Variants of a nanobody against a reverse transcriptase zinc-binding domain-containing protein

Our target is a reverse transcriptase zinc-binding domain-containing protein from Paniceae.

Target sequence: MLLFSSAGFYRWTAASQPADPFAAHIWANVAIPCCKQHFLWLVHRHRLPSAALLRHRNIIDSPSCTFCGAHEDQDHLLLRCNRARRIWRLLGWPSVPYLSSFRELWTLPELPDGTVPSARSAILTAILWHIWKGRNELVSNGVHVPPRTTFTAIATDLELWKHRTKDESARTSLVLWSLHFRNIVI

Starting nanobody, numbered sequentially along its chain: QVQLQESGGGLVQAGGSLRLSCAASGSVDSIKTSGWYRQAPGKEREFVAAINRKGNTGYRDSVKGRFTISRDNAKNTVYLQMNSLKPEDTAVYYCAAYTNKYSRDPDYWGQGTQVTVSS

The two are predicted to dock like this:
């Protein structure tokens, strides 16, 4: 043991403490463009500017979802709102609105194949991003983005993002999932 | 029960063209996406191209612009038109079918057809 056993224990404990592996995974995933890595990091930190967050910061007067009137925290916006729920149901994942948090998207076996983690995370990020963008179109412009537009936008992003990685398994996964999203029947 | 049968492979000089065919039989309505993979000796099988039921296509970058995937729904046949062939395109080409929307791995494979590109 070191001369100061409390200090030695502290150094050993600090050195052995896990880094934030989700944040590290975000930054290491070159398939995700930087601005979308930042988006996913905000989601990870519960800092996406939902109506509830903006109300808590006294920026707006109401924490209510523009679409349904319910309290709009981050998980409502991304998962539980009827607007988001319709997207998840059409994607073939109707259980998603009942998850306790967005992090469970990475653990469910029926969600994007986890055998290529970078592609899985890119696909999930693109879905969450376009749910967020569609919510913002409603809030800012009063525009209800149709689900076909959302799925086409997701597919288009995956087709572009595949060029950012040299991992052929990830490239293949992004191509195949892009074709899947374009094939969804509304 | 989907069966896939490739044809159209062979020997061709560099710069030449070949057209591969993949006839599907059995439960063909279950196919969501059809594709082509290839495997060179000593290498892992690699993705080449895919086409979904709506006709959207995706390609491996090294073949984009040279290869074209298409399908004839009446014949339940998928084609791979290979132009401007290079020696590095030499491989066994496998037809593949996807019936499960949650997997990127094909559910069904053909037997393979040899493509050899001589310099």
């Amino acid at each position: 043991m070191l001369l100061f056993s409390s200090a030695g224990f502290y150094r050993w404990t600090a050195a052995s403490q896990p880094a934030d592996p989700f944040a590290a995974h975000i930054w290491a995933n070159v398939a995700i463009p930087c601005c979308k890595q930042h988006f996913l990091w905000l989601v990870h930190r519960h800092r996406l500017p939902s109506a509830a967050l903006l109300r808590h910061r006294n920026i707006i007067d109401s924490p209510s979802c523009t679409f349904c009137g319910a309290h709009e925290d981050q998980d409502h916006l991304l998962l539980r709102c009827n607007r988001a729920r319709r997207i998840w149901r059409l994607l073939g994942w109707p259980s998603v609105p009942y998850l306790s948090s967005f992090r469970e998207l990475w653990t469910l076996p029926e969600l994007p194949d986890g055998t290529v983690p970078s592609a899985r995370s890119a696909i999930l990020t693109a879905i969450l991003w376009h749910i967020w963008k569609g919510r913002n179109e409603l809030v800012s412009n009063g525009v209800h983005v149709p689900p076909r537009t959302t799925f086409t936008a997701i597919a288009t992003d995956l087709e572009l993002w595949k060029h950012r990685t040299k991992d052929e398994s990830a490239r293949t996964s992004l191509v195949l999932w892009s074709l899947h999203f374009r094939n969804i029947v509304i | 029960q989907v069966q896939l049968q490739e044809s159209g492979g062979g020997l061709v000089q560099a710069g030449g063209s070949l057209r591969l065919s993949c006839a599907a039989s059995g439960s063909v309505d279950s196919i969501k996406t059809s594709g082509w993979y290839r495997q060179a000796p000593g290498k892992e099988r690699e993705f080449v191209a895919a086409i979904n039921r709506k006709g959207n296509t995706g390609y491996r970058d090294s073949v984009k612009g040279r290869f074209t995937i298409s399908r004839d729904n009446a014949k339940n046949t998928v084609y791979l038109q290979m132009n401007s062939l290079k020696p590095e395109d030499t491989a066994v080409y496998y037809c593949a079918a996807y019936t499960n929307k949650y997997s990127r791995d094909p559910d069904y494979w053909g037997q393979g057809t040899q493509v050899t590109v001589s310099s």

Every complex here is a model, and every binding outcome is predicted from those models rather than measured.

We begin with K101→V and R104→P in the binder's CDR3, a variant that underperforms the starting design in silico by a wide margin. Originally, K101 rests against target H180 and R104 against target S173. With both long, charged side chains gone and a proline constraining the loop, the model finds no reliable binding pose. Either mutation could be responsible.

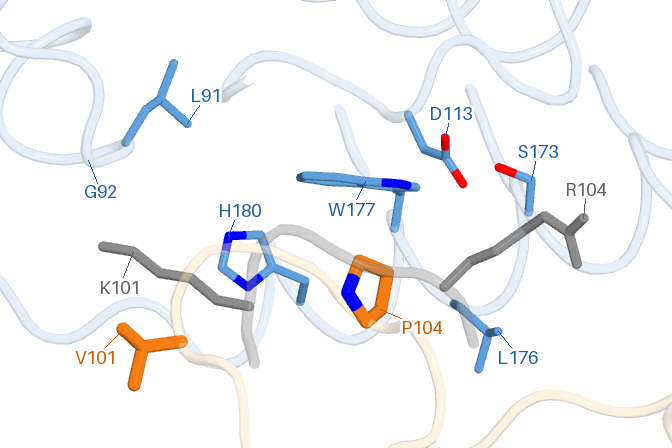
K101→V and R104→P are overlaid on the earlier pose near target S173 and H180, with old side chains gray, new ones orange and target residues blue. Each close-up shows one of several predicted models, with close polar atoms joined by dashes; the description keeps to bonds found in a majority of the models.

Next, N52→L in CDR2 comes with K101→E, and the pair is expected to reduce affinity sharply. Binder N52 hydrogen-bonds to the backbone of target L179 and lies against target N183. A leucine side chain cannot make that bond, and glutamate reverses the charge beside target H180. No convincing complex emerges.

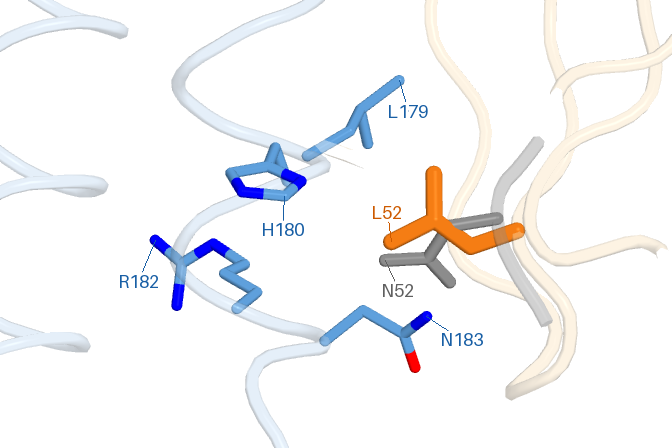
N52→L is shown with target L179, H180, R182 and N183.

Combining A50→L and K54→Q in CDR2 gives a variant that badly underperforms the start in silico. Binder A50 only grazes target L176 and L179, while K54 hydrogen-bonds to the target backbone at R182 and I184. Glutamine would remove a like charge near target R148, but the variant cannot be placed reliably, so we see no benefit from that.

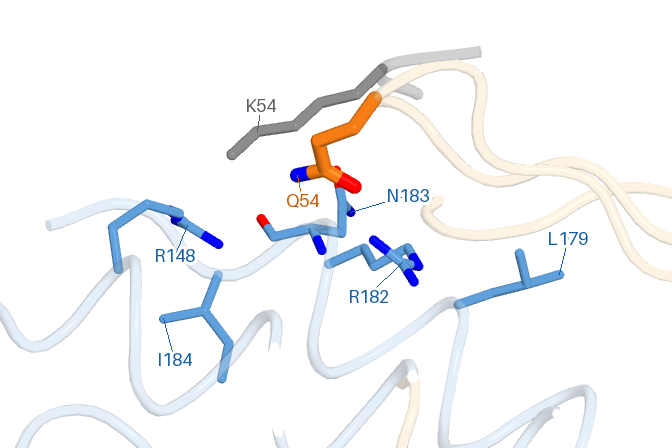
K54→Q is overlaid on the earlier pose near target R148, R182, N183 and I184.

Now take Y98→F and S103→Y in CDR3. Together they are expected to enhance affinity, and this becomes the best design so far. Phenylalanine keeps the packing on target L176. Where serine had no lasting contact, binder Y103 lies against L176, W177 and H180 on a target helix. Its neighbours rearrange, with K101 leaving target H180 to bond with the backbone of target G92, and R104 moving to target G114. Covering the helix with a ring plausibly helps, though the two mutations are not tested separately.

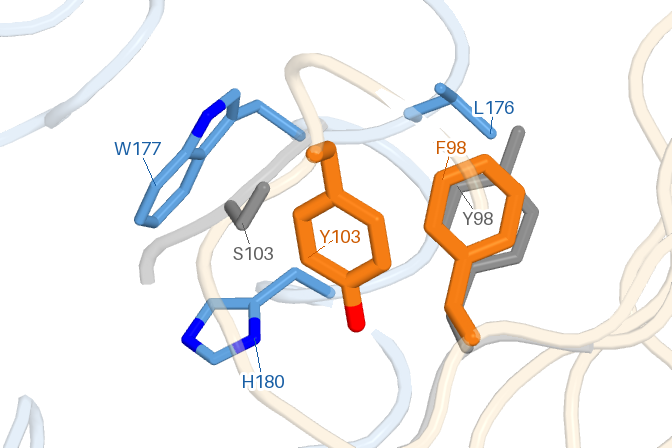
Y98→F and S103→Y appear with target L176, W177 and H180.

On that background, N52→G alone underperforms heavily in silico. Glycine gives up the hydrogen bond to the backbone of target L179 and hardly reaches target N183. The binder backbone at 53 and 54 picks up bonds to N183, evidently without compensating. This suggests that the asparagine side chain helps anchor CDR2.

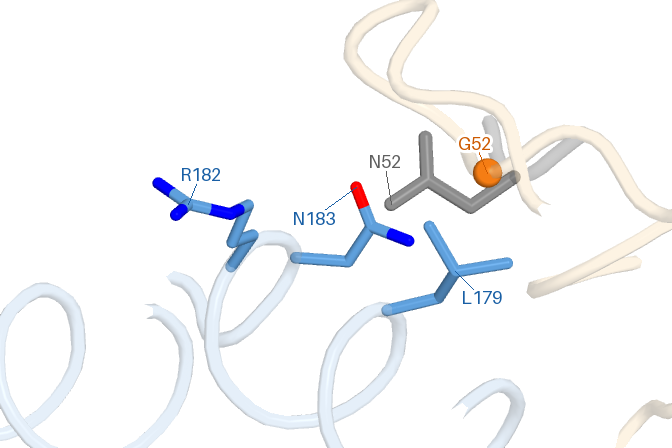
N52→G is shown beside target L179, R182 and N183.

With R104→Y in CDR3, we expect a large reduction in affinity. The arginine sits against G114 in a target loop, and the tyrosine variant has no dependable pose. That loop carries acidic E110 and D113, so a flexible, positive side chain may suit it better than a rigid ring.

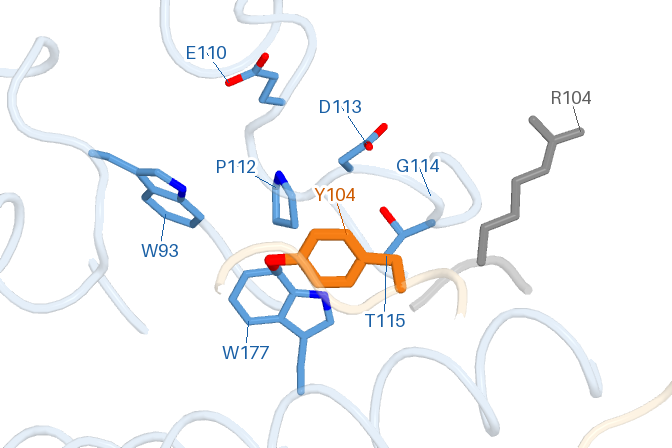
R104→Y is shown near target W93, E110, D113, G114 and T115.

Pairing A50→V with K101→V yields a variant that greatly underperforms the best design so far in silico. Valine adds bulk where alanine just reaches target L176 and L179, and it also replaces the lysine that bonds to the backbone of target G92. The modelled complex is too uncertain to tell which matters more.

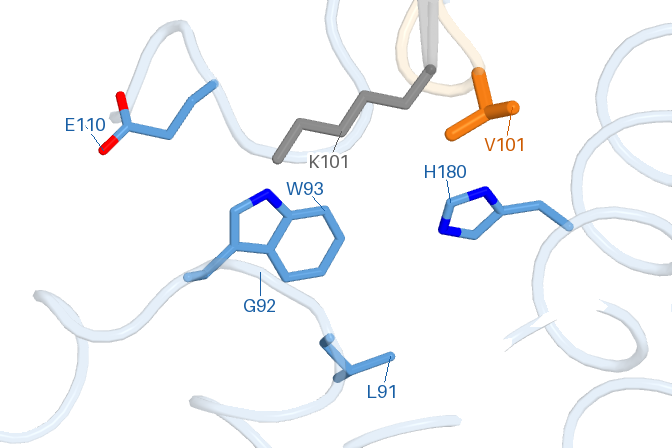
K101→V is overlaid on the earlier pose near target L91, G92, W93 and H180.

A50→V together with its CDR2 neighbour I51→V is expected to reduce affinity severely. Both original residues merely brush target L179, with A50 also near target L176, yet the variant has no trustworthy pose. Such light contacts do not explain so large a loss.

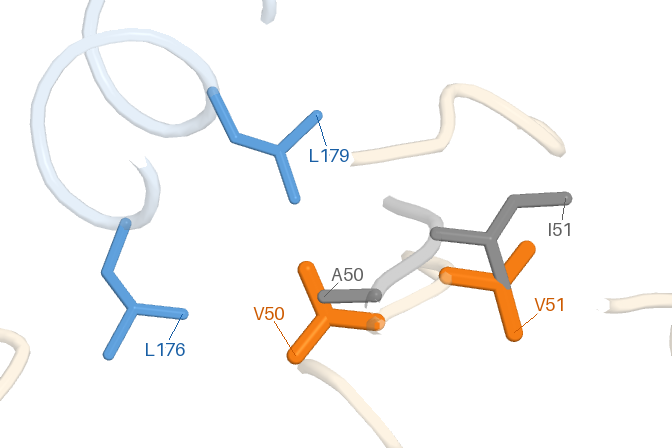
A50→V and I51→V appear with target L176 and L179.

Now consider R53→E in CDR2 and Y103→D in CDR3, which together strongly underperform in silico. Binder position 53 skims target N183 before and after. Aspartate at 103, however, loses all the tyrosine's packing on target L176, W177 and H180. A small, charged group is probably a poor match for that largely nonpolar patch, although the charge reversal at 53 may contribute.

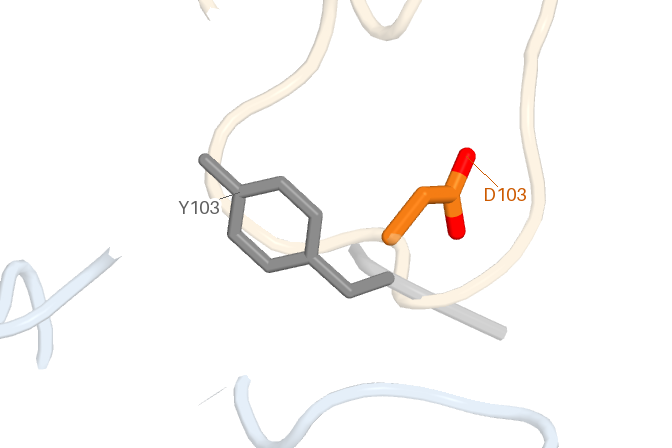
Y103→D is shown with the earlier binder overlaid on the new pose.

In CDR2, N52→L with R53→N is expected to reduce affinity greatly. Leucine cannot supply the side-chain bond to the backbone of target L179, while the replaced arginine had only a faint contact with target N183. The model settles on no credible pose. Losing N52 is the likelier cause, given what glycine does there.

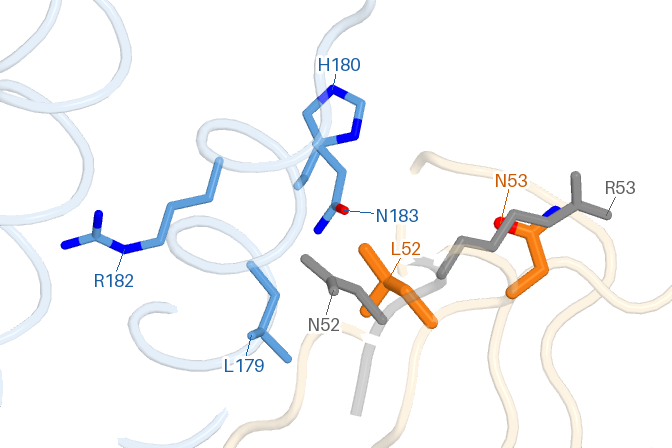
N52→L and R53→N appear with target L179, H180, R182 and N183.

Back in CDR3, Y103→W leaves predicted affinity about unchanged, and we keep tyrosine. Tryptophan lets go of the helix and only grazes target D113 and G114, while binder Y102 takes over from K101 in bonding to the backbone of target G92. So the tyrosine's particular contacts seem dispensable when another aromatic residue is there and the loop can adjust.

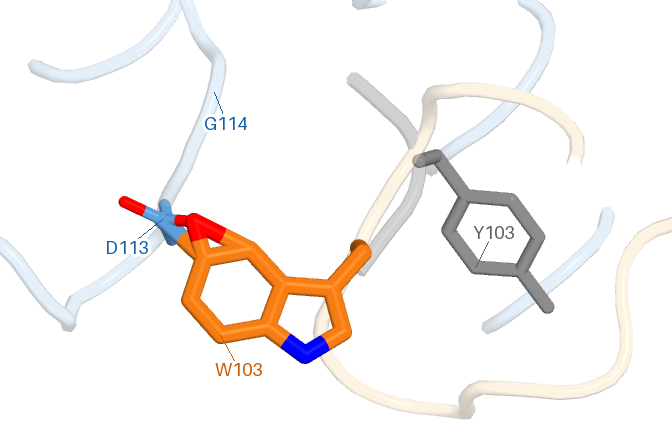
Y103→W is shown near target D113 and G114, with the earlier binder overlaid on the new pose.

The CDR2 mutation T57→M underperforms in silico. Threonine and methionine both just brush target L179, so the contacts offer no explanation.

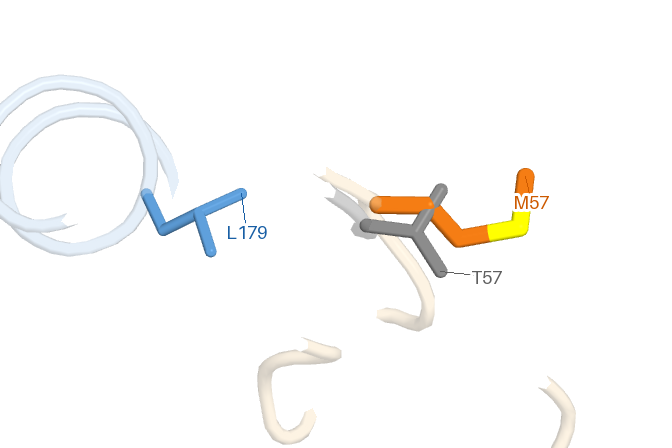
T57→M is shown beside target L179.

With K54→R and N56→W, also in CDR2, the variant outperforms the best design so far in silico, and we carry both forward. Like lysine, arginine bonds to the backbone of target R182, rests on N183 and sits near the positive R148. Tryptophan replaces asparagine against target R182. Its broad ring may suit that arginine better, but we cannot divide the credit.

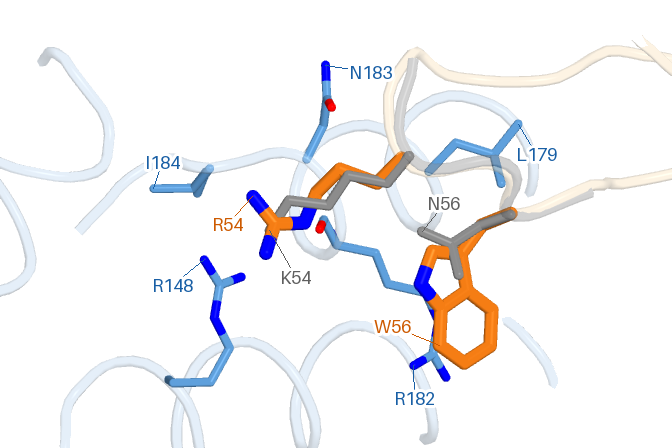
K54→R and N56→W appear with target R148, R182 and N183.

Turning to CDR1, T33→I is expected to enhance affinity, and it joins the best design so far. Threonine scarcely reaches target L179, whereas isoleucine packs against it, plausibly a better match for a nonpolar leucine. Elsewhere, the backbone of binder R53 gains a bond to target N183, and binder K101 adds contacts with target L91 and W177.

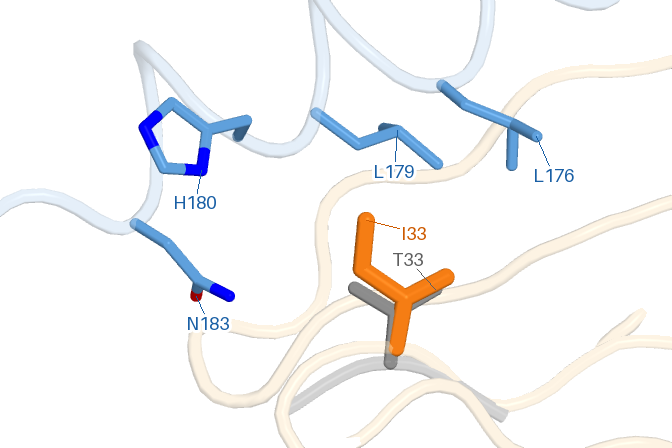
T33→I is shown with target L176, L179, H180 and N183.

Adding A50→V and T57→W makes the design underperform severely in silico. Valine now presses against target L176 and L179, while tryptophan, like threonine, only skims L179. Meanwhile, binder framework residue F47 loses target V175, and the new bonds to target N183 and L91 disappear. Extra bulk at either position may shift the binder off its other contacts.

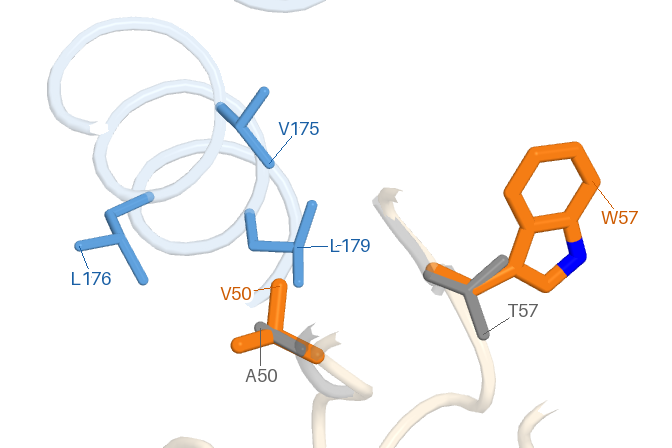
A50→V and T57→W appear with target V175, L176 and L179.

For N100→T in CDR3, predicted affinity stays about level. Neither side chain makes a lasting contact with the target, and asparagine stays.

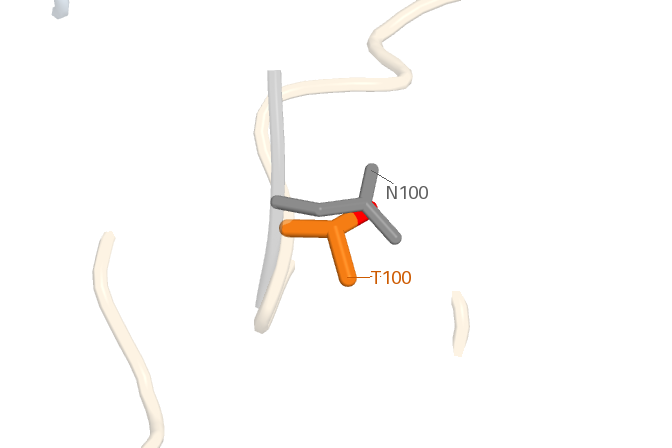
N100→T is shown with no target residue close enough to draw.

I33→T together with R54→S is expected to reduce affinity substantially. Threonine gives up the packing on target L179, and serine hydrogen-bonds to target N183 where arginine lay against it. Binder K101 also loses target W177, and binder Y103 a bond to target H180. Undoing the isoleucine probably explains part of the drop, and removing the like charge near target R148 does not rescue it.

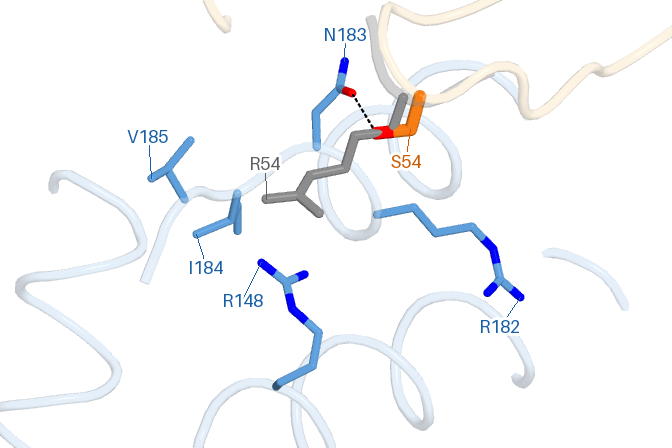
R54→S is shown near target R148, R182, N183 and I184.

The best design overall therefore carries T33→I, K54→R, N56→W, Y98→F and S103→Y. It far outperforms the start in silico, with a confidently modelled interface.

Final sequence: QVQLQESGGGLVQAGGSLRLSCAASGSVDSIKISGWYRQAPGKEREFVAAINRRGWTGYRDSVKGRFTISRDNAKNTVYLQMNSLKPEDTAVYYCAAFTNKYYRDPDYWGQGTQVTVSS

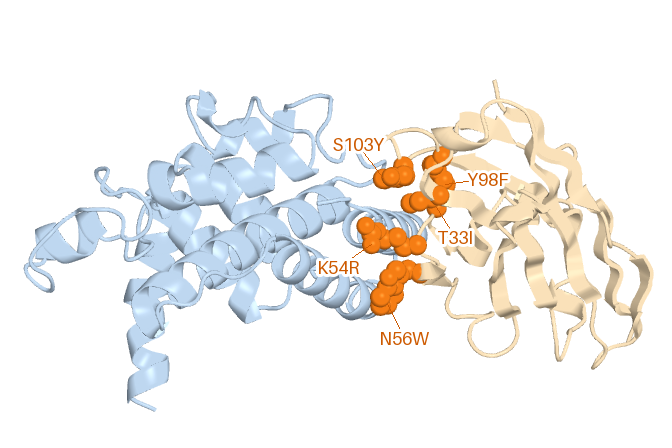
The whole final complex has the target pale blue and the binder pale orange, with side chains that differ from the start as orange spheres.

So what does this target want? The predictions favor nonpolar and aromatic cover along its helix: binder I33 on target L179, F98 on L176, Y103 across L176, W177 and H180, and W56 on R182. Tryptophan does about as well at 103, despite sitting differently. They favor asparagine at binder 52 for its bond to the target backbone, and long, positive side chains at 54, 101 and 104, though 54 and 101 are only changed in pairs. In the unmutated framework, F47 rests on target T172 and V175, R60 pairs with target E168, and D61 with target K162 and R171.

The predictions argue against glycine at binder 52, methionine at 57 and tyrosine at 104. On the less certain evidence of paired mutations, they also favor keeping position 50 small and keeping acidic side chains away from 53, 101 and 103.